Client: My target is an alphaproteobacterial protein of the haloacid dehalogenase superfamily, subfamily IA. The site combines its N-terminus, a helix with the following loop, and its C-terminus.

The target sequence is: MTIKAVLWDMDGTLADSEHIAVEALRLAMVEAGLQVPDDLYETVVGCAADDLYHRFVRDLGLSLPPVVWEQRKHAGYFAAIGGLRGFEDALATWRRFEAAGIAQAVVSNSDRMIVDANLRAIGLSRPGLISVSRNDLRQGKPAAEGYLRALWLLDCTPDQAVVVEDSASGAAAGLAAGIRTVFVPHATVAAPAGVEALTDMAALERLVLP

My starting antibody Fv is: VH: QVQLQESGPGLVKPSETLSLTCTVSGFFSRDYYWHWVRQAPGKGLEWLGVIDYSGSTKYNTPFTSRLTISVDTSKNQFSLKLSSVTAADTAVYYCARNKRSTLAHWGQGTLVTVSS VL: EIVLTQSPDFQSVTPKEKVTITCRASQSVFPFLHWYQQKPDQSPKLLIKHIFQLESGIPSRFSGSGSGTDFTLTINSLEAEDAATYYCQQTMSYPYTFGQGTKLEIK

This is the structural model for those sequences.
Amino acid sequence: MTIKAVLWDMDGTLADSEHIAVEALRLAMVEAGLQVPDDLYETVVGCAADDLYHRFVRDLGLSLPPVVWEQRKHAGYFAAIGGLRGFEDALATWRRFEAAGIAQAVVSNSDRMIVDANLRAIGLSRPGLISVSRNDLRQGKPAAEGYLRALWLLDCTPDQAVVVEDSASGAAAGLAAGIRTVFVPHATVAAPAGVEALTDMAALERLVLP
Amino acid sequence: QVQLQESGPGLVKPSETLSLTCTVSGFFSRDYYWHWVRQAPGKGLEWLGVIDYSGSTKYNTPFTSRLTISVDTSKNQFSLKLSSVTAADTAVYYCARNKRSTLAHWGQGTLVTVSS
Amino acid sequence: EIVLTQSPDFQSVTPKEKVTITCRASQSVFPFLHWYQQKPDQSPKLLIKHIFQLESGIPSRFSGSGSGTDFTLTINSLEAEDAATYYCQQTMSYPYTFGQGTKLEIK
């Protein structure tokens, strides 16, 4: 059946934001007076934020309450956002879908402030752009809620859409929503079962465009 | 302002093929999906299937062996053929359109009676 | 396939009464459940999409609610013109399915 909507993950799919998030963390650690490991990137990649907070309290003497720590990390993120770039082939594909009248939305486990800042920084922000942030949801990925909400906002059914992801939890969310789910070619982990790994963005364009 | 109009024979003999055409006035483009729904006398609505602009189809499970839906984009028409009909296929047949999630536009329906 | 079961099949109601019609799905269809009205000898008419969104031109006495597998159409203060058969429909997955219908008549 004809695809009418593309539902995009943000971080790792549209926005090349991992190194910005690590820099934000480094800045927050420096401001809090913590020692910063010289291998910070390797130390924190793949860690859940709560686990990382508790490790820093236990091992590095972090004394800030969780909400203050999150505020410091957000401040560091905004200080580093000037370095944020999008994945250029994904952004070019987004613009081709836009020109063809394909409905598009962004679905992210990030909070509203980060989603809006990232979309502005990578040049996708505009009036009427649909984005679903963690703040809009009772359950984030891997739950289906975010992608189902995006479908509802676009007035589309699951069979009319495709989910574009880079992560196992995001792919699980797309599959749980009953939506065909694909992995971007720049994903750094293997596509889960039931998820098509794209060889390039042109493969997605052939799937969506007539 | 789209209008859909069903047409075809109102009487079909058992074992023959029921054939209907839906003529669309207004927008007929790749943005739309075209459905057939039927309603036996005194009974509820039964979704039969859908076709898109490219000719891709989905059929309700009981009908997969007997039903063909087709589209003629040059005539703004889509069609239904139901083979090997019986009295159980007597119904009002509706064509309907959706652009998005719901069937907001329906034809007026045409009664097809299967009788010898 | 997703089965939709409506209740009741038939209801005789007094004008101005509140009417409730239920639709139960065999698996989750949230939020892709819709309501149609069909008056005698007429085509079905879309009333409510996505559980609670009234279509343009539908009176505010109609409302929808529900989640997951359980959904409700409510008519506050029934009017004589509301005598009709009401159907729920799911568009979560193919094949799209309708409930069996609920016929409302005026006492």

Consultant: All structures and outcomes here are computed predictions, plausible but unmeasured. H: and L: mark the binder's heavy and light chains, and target residues have no prefix. Numbering is sequential along each chain. Each trial builds on the best design so far, the template.

Client: Does H:R30F impair predicted binding?

Consultant: Yes, severely. H:R30, in CDR-H1, rests against the target's C-terminal P210. With phenylalanine, the binder has no reliable placement, so there are no new contacts to compare. A flexible, positive side chain may suit this chain end better than a ring.

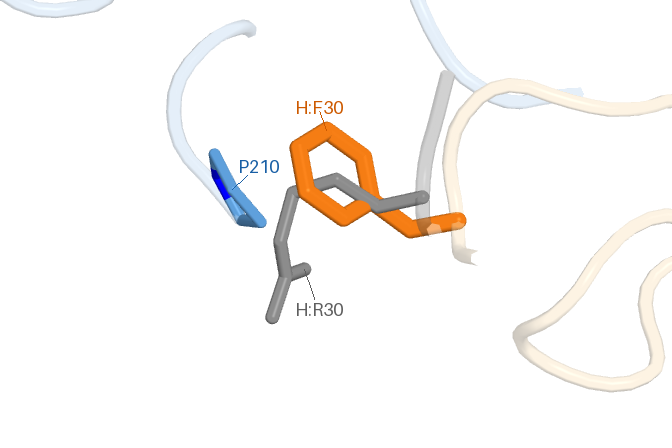
H:R30F near P210, with the old side chain gray, the new one orange and target residues blue. The close-ups each come from a single predicted structure, whose polar contacts are dashed; some don't hold up in repeat predictions, and the text doesn't count them.

Client: I need a binder at least as good as the template. Does H:V50F clear that bar?

Consultant: No, it is predicted to fall far short. H:V50, in CDR-H2, lies against M1, whereas the variant yields no dependable complex. The ring may be too bulky for a space that valine fits.

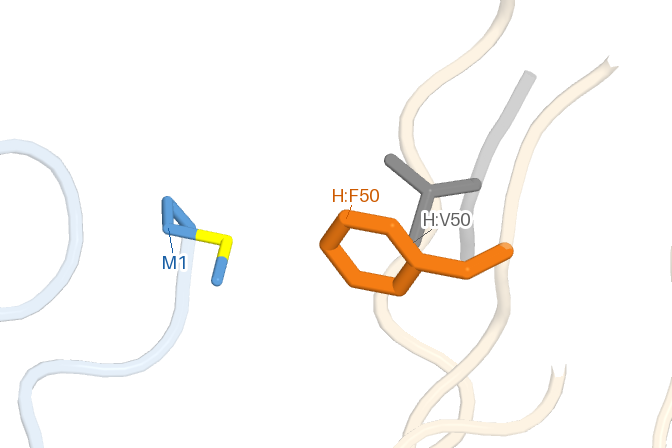
H:V50F beside the target's M1.

Client: Is L:P31F a predicted gain-of-affinity change?

Consultant: Yes, modelled affinity improves, and this becomes the template. Both residues at this CDR-L1 position touch W152, but phenylalanine plausibly offers the tryptophan a broader surface. Neighbouring L:F30 also gains contact with E145 and L148, while L:M92 leaves P158.

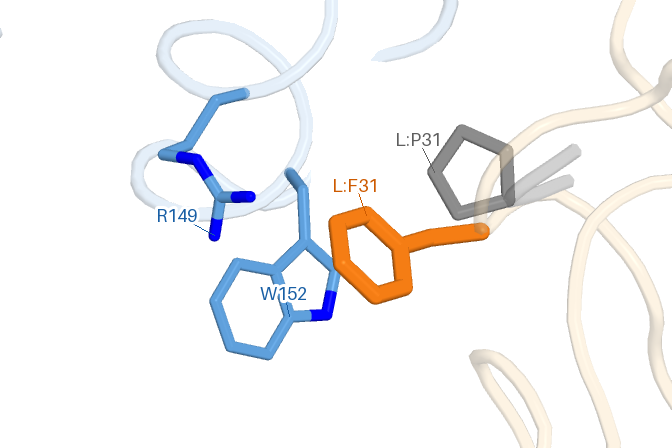
L:P31F with the target's R149 and W152.

Client: Does H:D31E/H:K58N favour or disfavour computed binding?

Consultant: It strongly disfavours it. H:E31 keeps the backbone hydrogen bond to K4, but the shorter H:N58 loses lysine's contact with M1. That loss may matter, although the pair does not reveal which change is responsible.

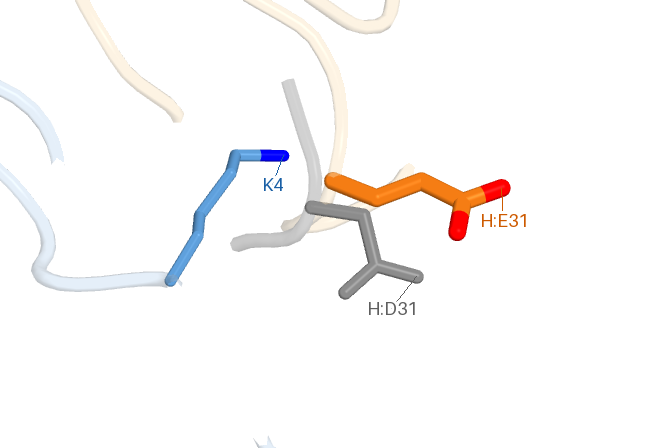
H:D31E beside the target's K4.

Client: Is L:Y94F expected to impair binding?

Consultant: No, predicted binding improves, and the change joins the template. In CDR-L3, L:Y94 both touches and hydrogen-bonds to D159. Phenylalanine keeps the contact without the bond, and L:F32 loses contact with T157. The hydroxyl seems dispensable, but these losses do not explain the gain.

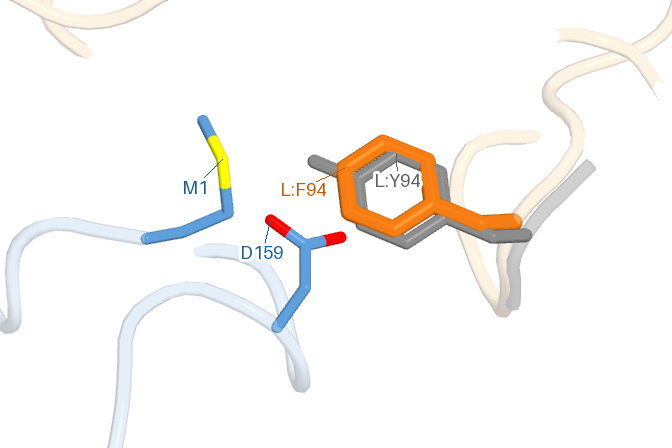
L:Y94F with the target's M1 and D159.

Client: Is H:S56D/L:T91V at least as good as the template?

Consultant: Yes, it is predicted to surpass it, and both changes carry forward. H:D56 touches M1 and hydrogen-bonds to its backbone, just as serine does. L:T91 only grazes T157, P158 and D159, whereas valine settles against T157. Exchanging a hydroxyl for a methyl may improve that fit, but neither change can take the credit alone.

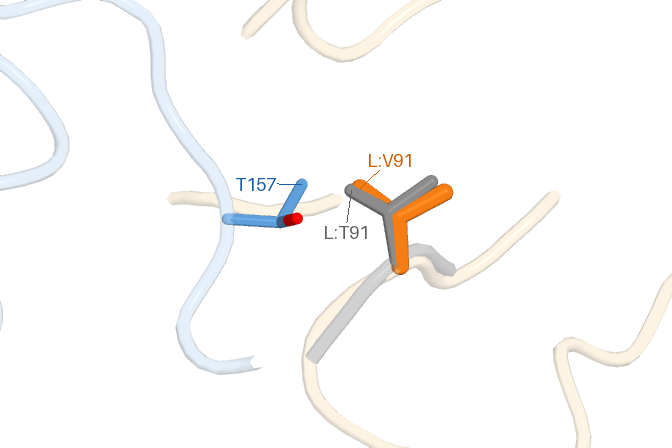
L:T91V beside the target's T157.

Client: Does H:A104L bring a gain in modelled affinity?

Consultant: No, it is about unchanged, so the template stays. Neither alanine nor leucine at this CDR-H3 position makes lasting contact with the target, so the extra hydrophobic surface probably goes unused.

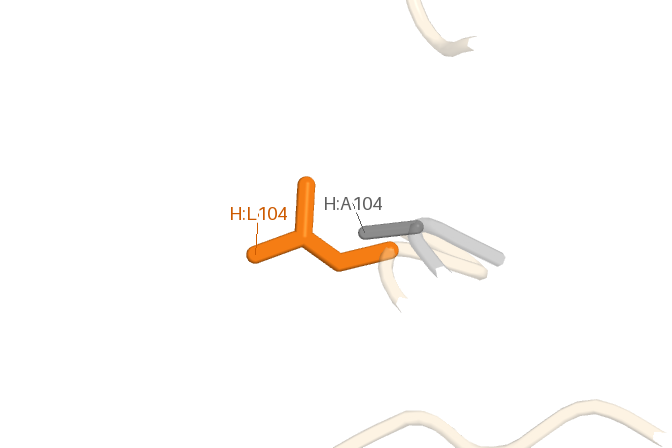
H:A104L, with no target residue close enough to draw.

Client: Does L:M92F/L:Y96R favour or disfavour predicted binding?

Consultant: Neither, it seems, and the template stands. L:F92 trades methionine's contact with L148 for P158, A177 and G178. L:R96 replaces tyrosine's hydrogen bonds to T157 and D159 with a salt bridge to D159.

Elsewhere, L:F31 reaches L148, L:Q53 reaches W152, and L:F32 shifts from L148 to T157. However, D155 loses its hydrogen bond with H:S101 and its salt bridge with L:K49. Gains and losses may cancel.

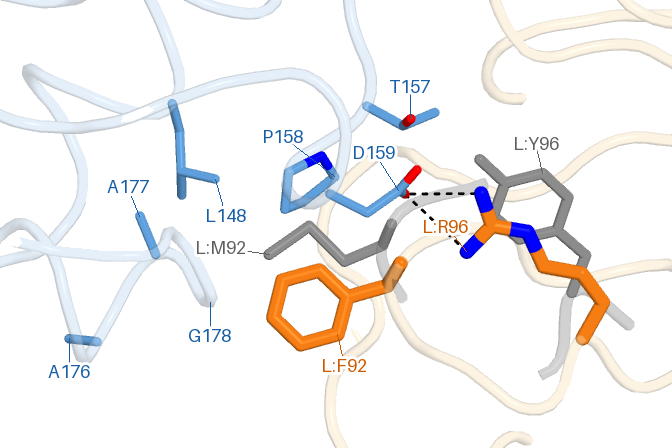
L:M92F/L:Y96R with the target's L148, T157, P158, D159, A177 and G178.

Client: Does H:R100G/L:Y96R impair computed binding?

Consultant: Yes, it does. H:R100, in CDR-H3, lies against D155, hydrogen-bonds to the backbone of L154 and makes a backbone hydrogen bond to Q160. Glycine merely brushes D155 and Q160. The H:Y33 contact with T2 and the H:K99 bond to K4 also disappear.

L:R96 again pairs with D159. Since it is tolerated alongside L:M92F, the likelier cause is the glycine, which removes a side chain and may loosen the loop.

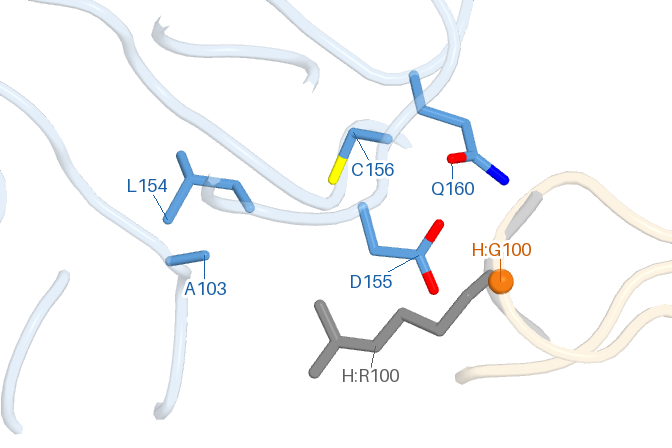
H:R100G with the target's L154, D155, C156 and Q160.

Client: Does L:M92F alone measure up to the template?

Consultant: Yes, it roughly matches it in the predictions, without replacing it. The ring again exchanges L148 for P158, A177 and G178, and the same three neighbouring contacts appear. Meanwhile, H:S101 and L:H50 let go of D155, and L:Y96 loses its bond to T157. This looks like another even trade, and suggests that L:Y96R makes little difference when L:F92 is present.

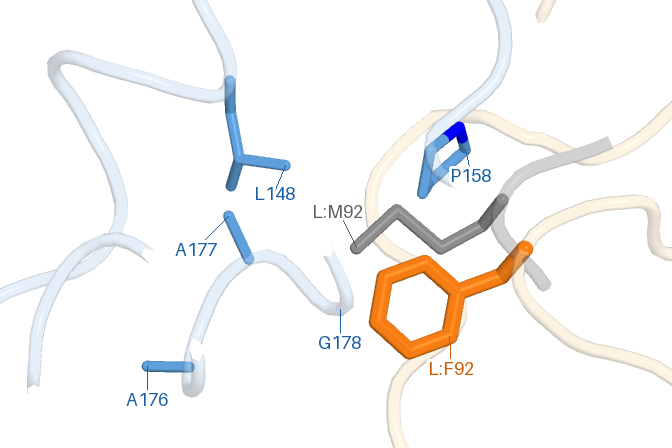
L:M92F with the target's L148, P158, A176, A177 and G178.

Client: Is H:N98A expected to raise affinity?

Consultant: No, predicted affinity drops sharply. H:N98 only skims Q160, and alanine makes no stable contact. Yet D155 loses its bonds with H:S101 and L:K49, while H:R100 gains one to the D155 backbone and L:F32 moves from L148 to T157.

Asparagine may help shape CDR-H3. The same losses are tolerated with L:M92F/L:Y96R, so the contacts alone do not explain the drop.

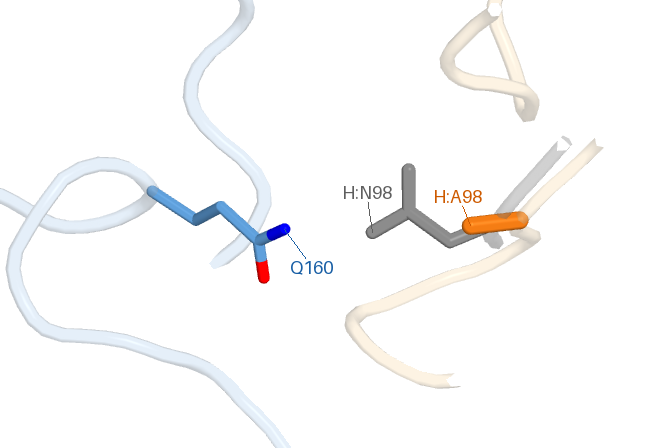
H:N98A near the target's Q160.

Client: Does H:D52I/H:K99D favour or disfavour modelled binding?

Consultant: It disfavours it heavily, and the binder sits differently. H:D52 touches M1 and hydrogen-bonds to both the backbone and side chain of T2, while H:K99 makes a backbone bond to K4. Neither replacement holds a target contact. Isoleucine's side chain cannot hydrogen-bond, and reversing the charge at H:K99 may disturb CDR-H3, so either could contribute.

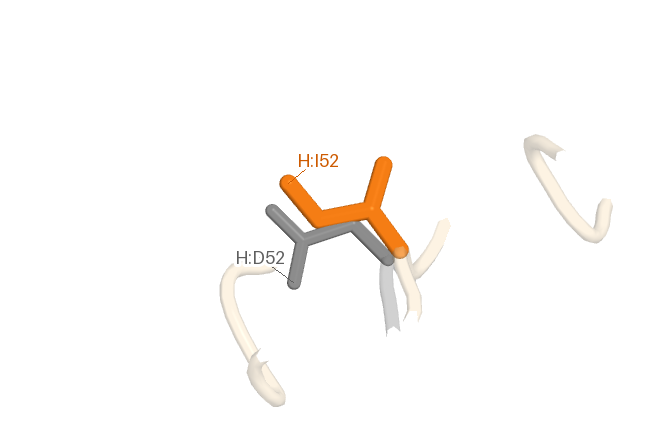
H:D52I, with the old binder laid onto the new pose and no target residue close enough to draw.

Client: Does L:V91R impair predicted binding?

Consultant: Yes, it does. Valine's packing against T157 gives way to glancing contacts from T157 through Q160. L:Y96 loses its bond to T157 and its packing against D159, although L:F32 gains T157. Arginine is probably too long to fit neatly, and it forms no salt bridge with nearby D159.

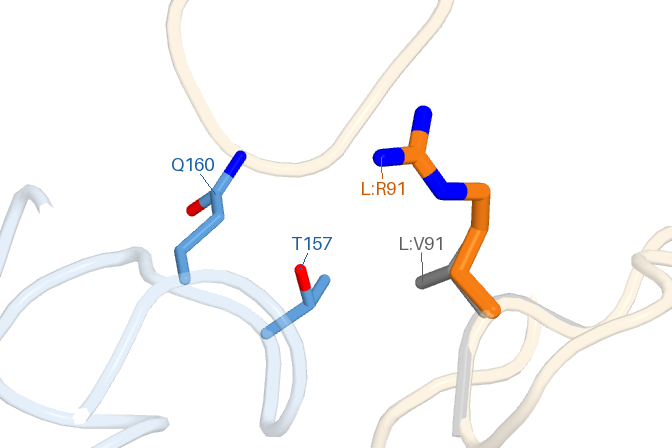
L:V91R with the target's T157 and Q160.

Client: Does H:V50K/L:F52Y clear the bar set by the template?

Consultant: No, it is predicted to fall short, and the binder adopts another pose. H:K50 trades valine's contact with M1 for salt bridges to D39 and E42. Where L:F52 grazes W152, L:Y52 touches and hydrogen-bonds to R55. These bonds belong to a different patch, so they do not strengthen the original site. A charge may be unwelcome beside M1, but the two changes cannot be separated.

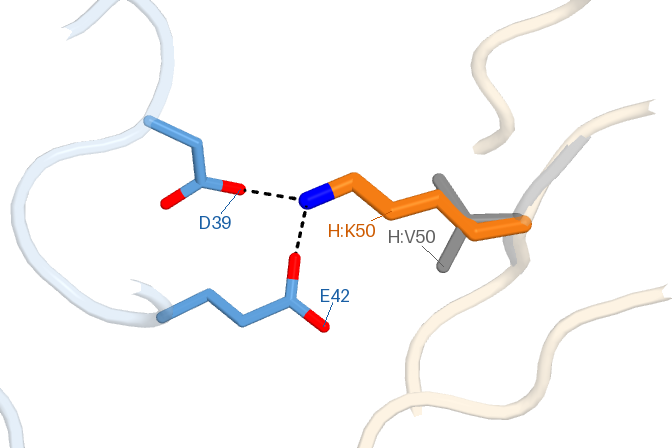
H:V50K with the target's D39 and E42, the old binder laid onto the new pose.

Client: Does H:D52Q/L:M92K give a computed gain in affinity?

Consultant: No, it gives a large predicted loss. H:Q52 keeps aspartate's contacts with M1 and T2, and L:K92 still touches L148. The losses lie nearby: H:Y33 leaves T2, H:V50 leaves M1, and H:D56 loses its bond to the M1 backbone. The longer glutamine may displace the target's N-terminus, or lysine's charge may sit poorly beside leucine.

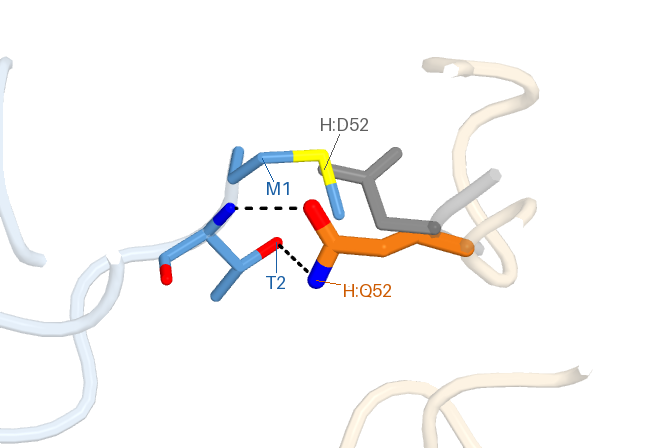
H:D52Q with the target's M1 and T2.

Client: Does L:F31W favour or disfavour predicted binding?

Consultant: Neither, it seems, so the template keeps phenylalanine. Tryptophan retains W152 and adds L148 and R149, yet the wider contact brings no clear benefit. One ring may already supply most of what this position offers.

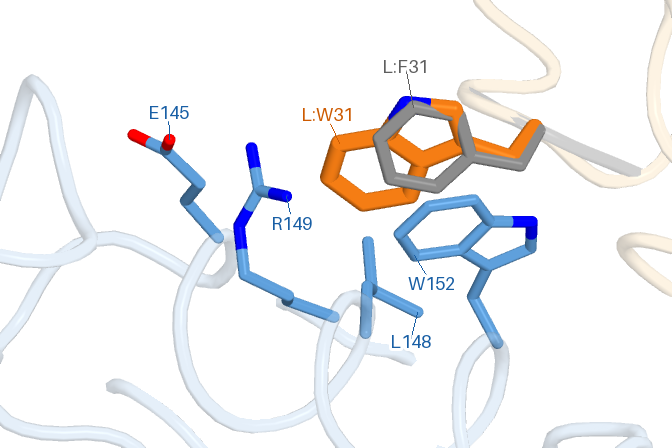
L:F31W with the target's E145, L148, R149 and W152.

Client: Which design is best overall?

Consultant: The one carrying H:S56D/L:P31F/L:T91V/L:Y94F. It is predicted to bind far better than the start, with a confidently modelled interface.

Its sequence is: VH: QVQLQESGPGLVKPSETLSLTCTVSGFFSRDYYWHWVRQAPGKGLEWLGVIDYSGDTKYNTPFTSRLTISVDTSKNQFSLKLSSVTAADTAVYYCARNKRSTLAHWGQGTLVTVSS VL: EIVLTQSPDFQSVTPKEKVTITCRASQSVFFFLHWYQQKPDQSPKLLIKHIFQLESGIPSRFSGSGSGTDFTLTINSLEAEDAATYYCQQVMSFPYTFGQGTKLEIK

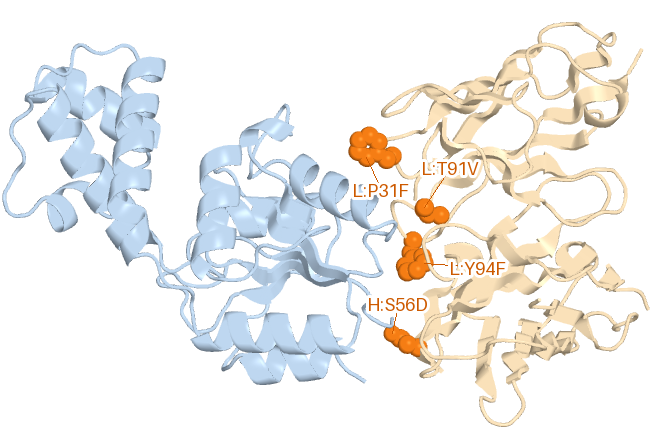
The whole final complex, with the target pale blue, the binder pale orange and side chains that differ from the start as orange spheres.

Client: What does this target want from a binder?

Consultant: Around M1, T2 and K4, the predictions favour a close heavy-chain fit: aromatic H:Y33, compact H:V50, short, hydrogen-bonding H:D52, and H:D56 and H:K58 against M1, with backbone bonds from H:D31 and H:K99. They also favour keeping H:R30 at P210, H:N98 within CDR-H3, and the polar H:R100, H:S101 and L:K49 around D155.

On the light chain, they favour aromatics at L:F30, L:F31 and L:F32 against the helix bearing L148 and W152. The following loop suits small, nonpolar L:V91 at T157, the ring of L:F94 at D159, and a polar partner for D159 such as L:Y96.

They argue against bulk at H:V50 or L:V91, a phenyl ring at H:R30, and trimming H:N98. Replacing H:D52, H:K58 or H:R100 also looks risky, though that evidence comes only from paired changes. Larger side chains at L:F31, L:M92 and H:A104 bring no predicted gain.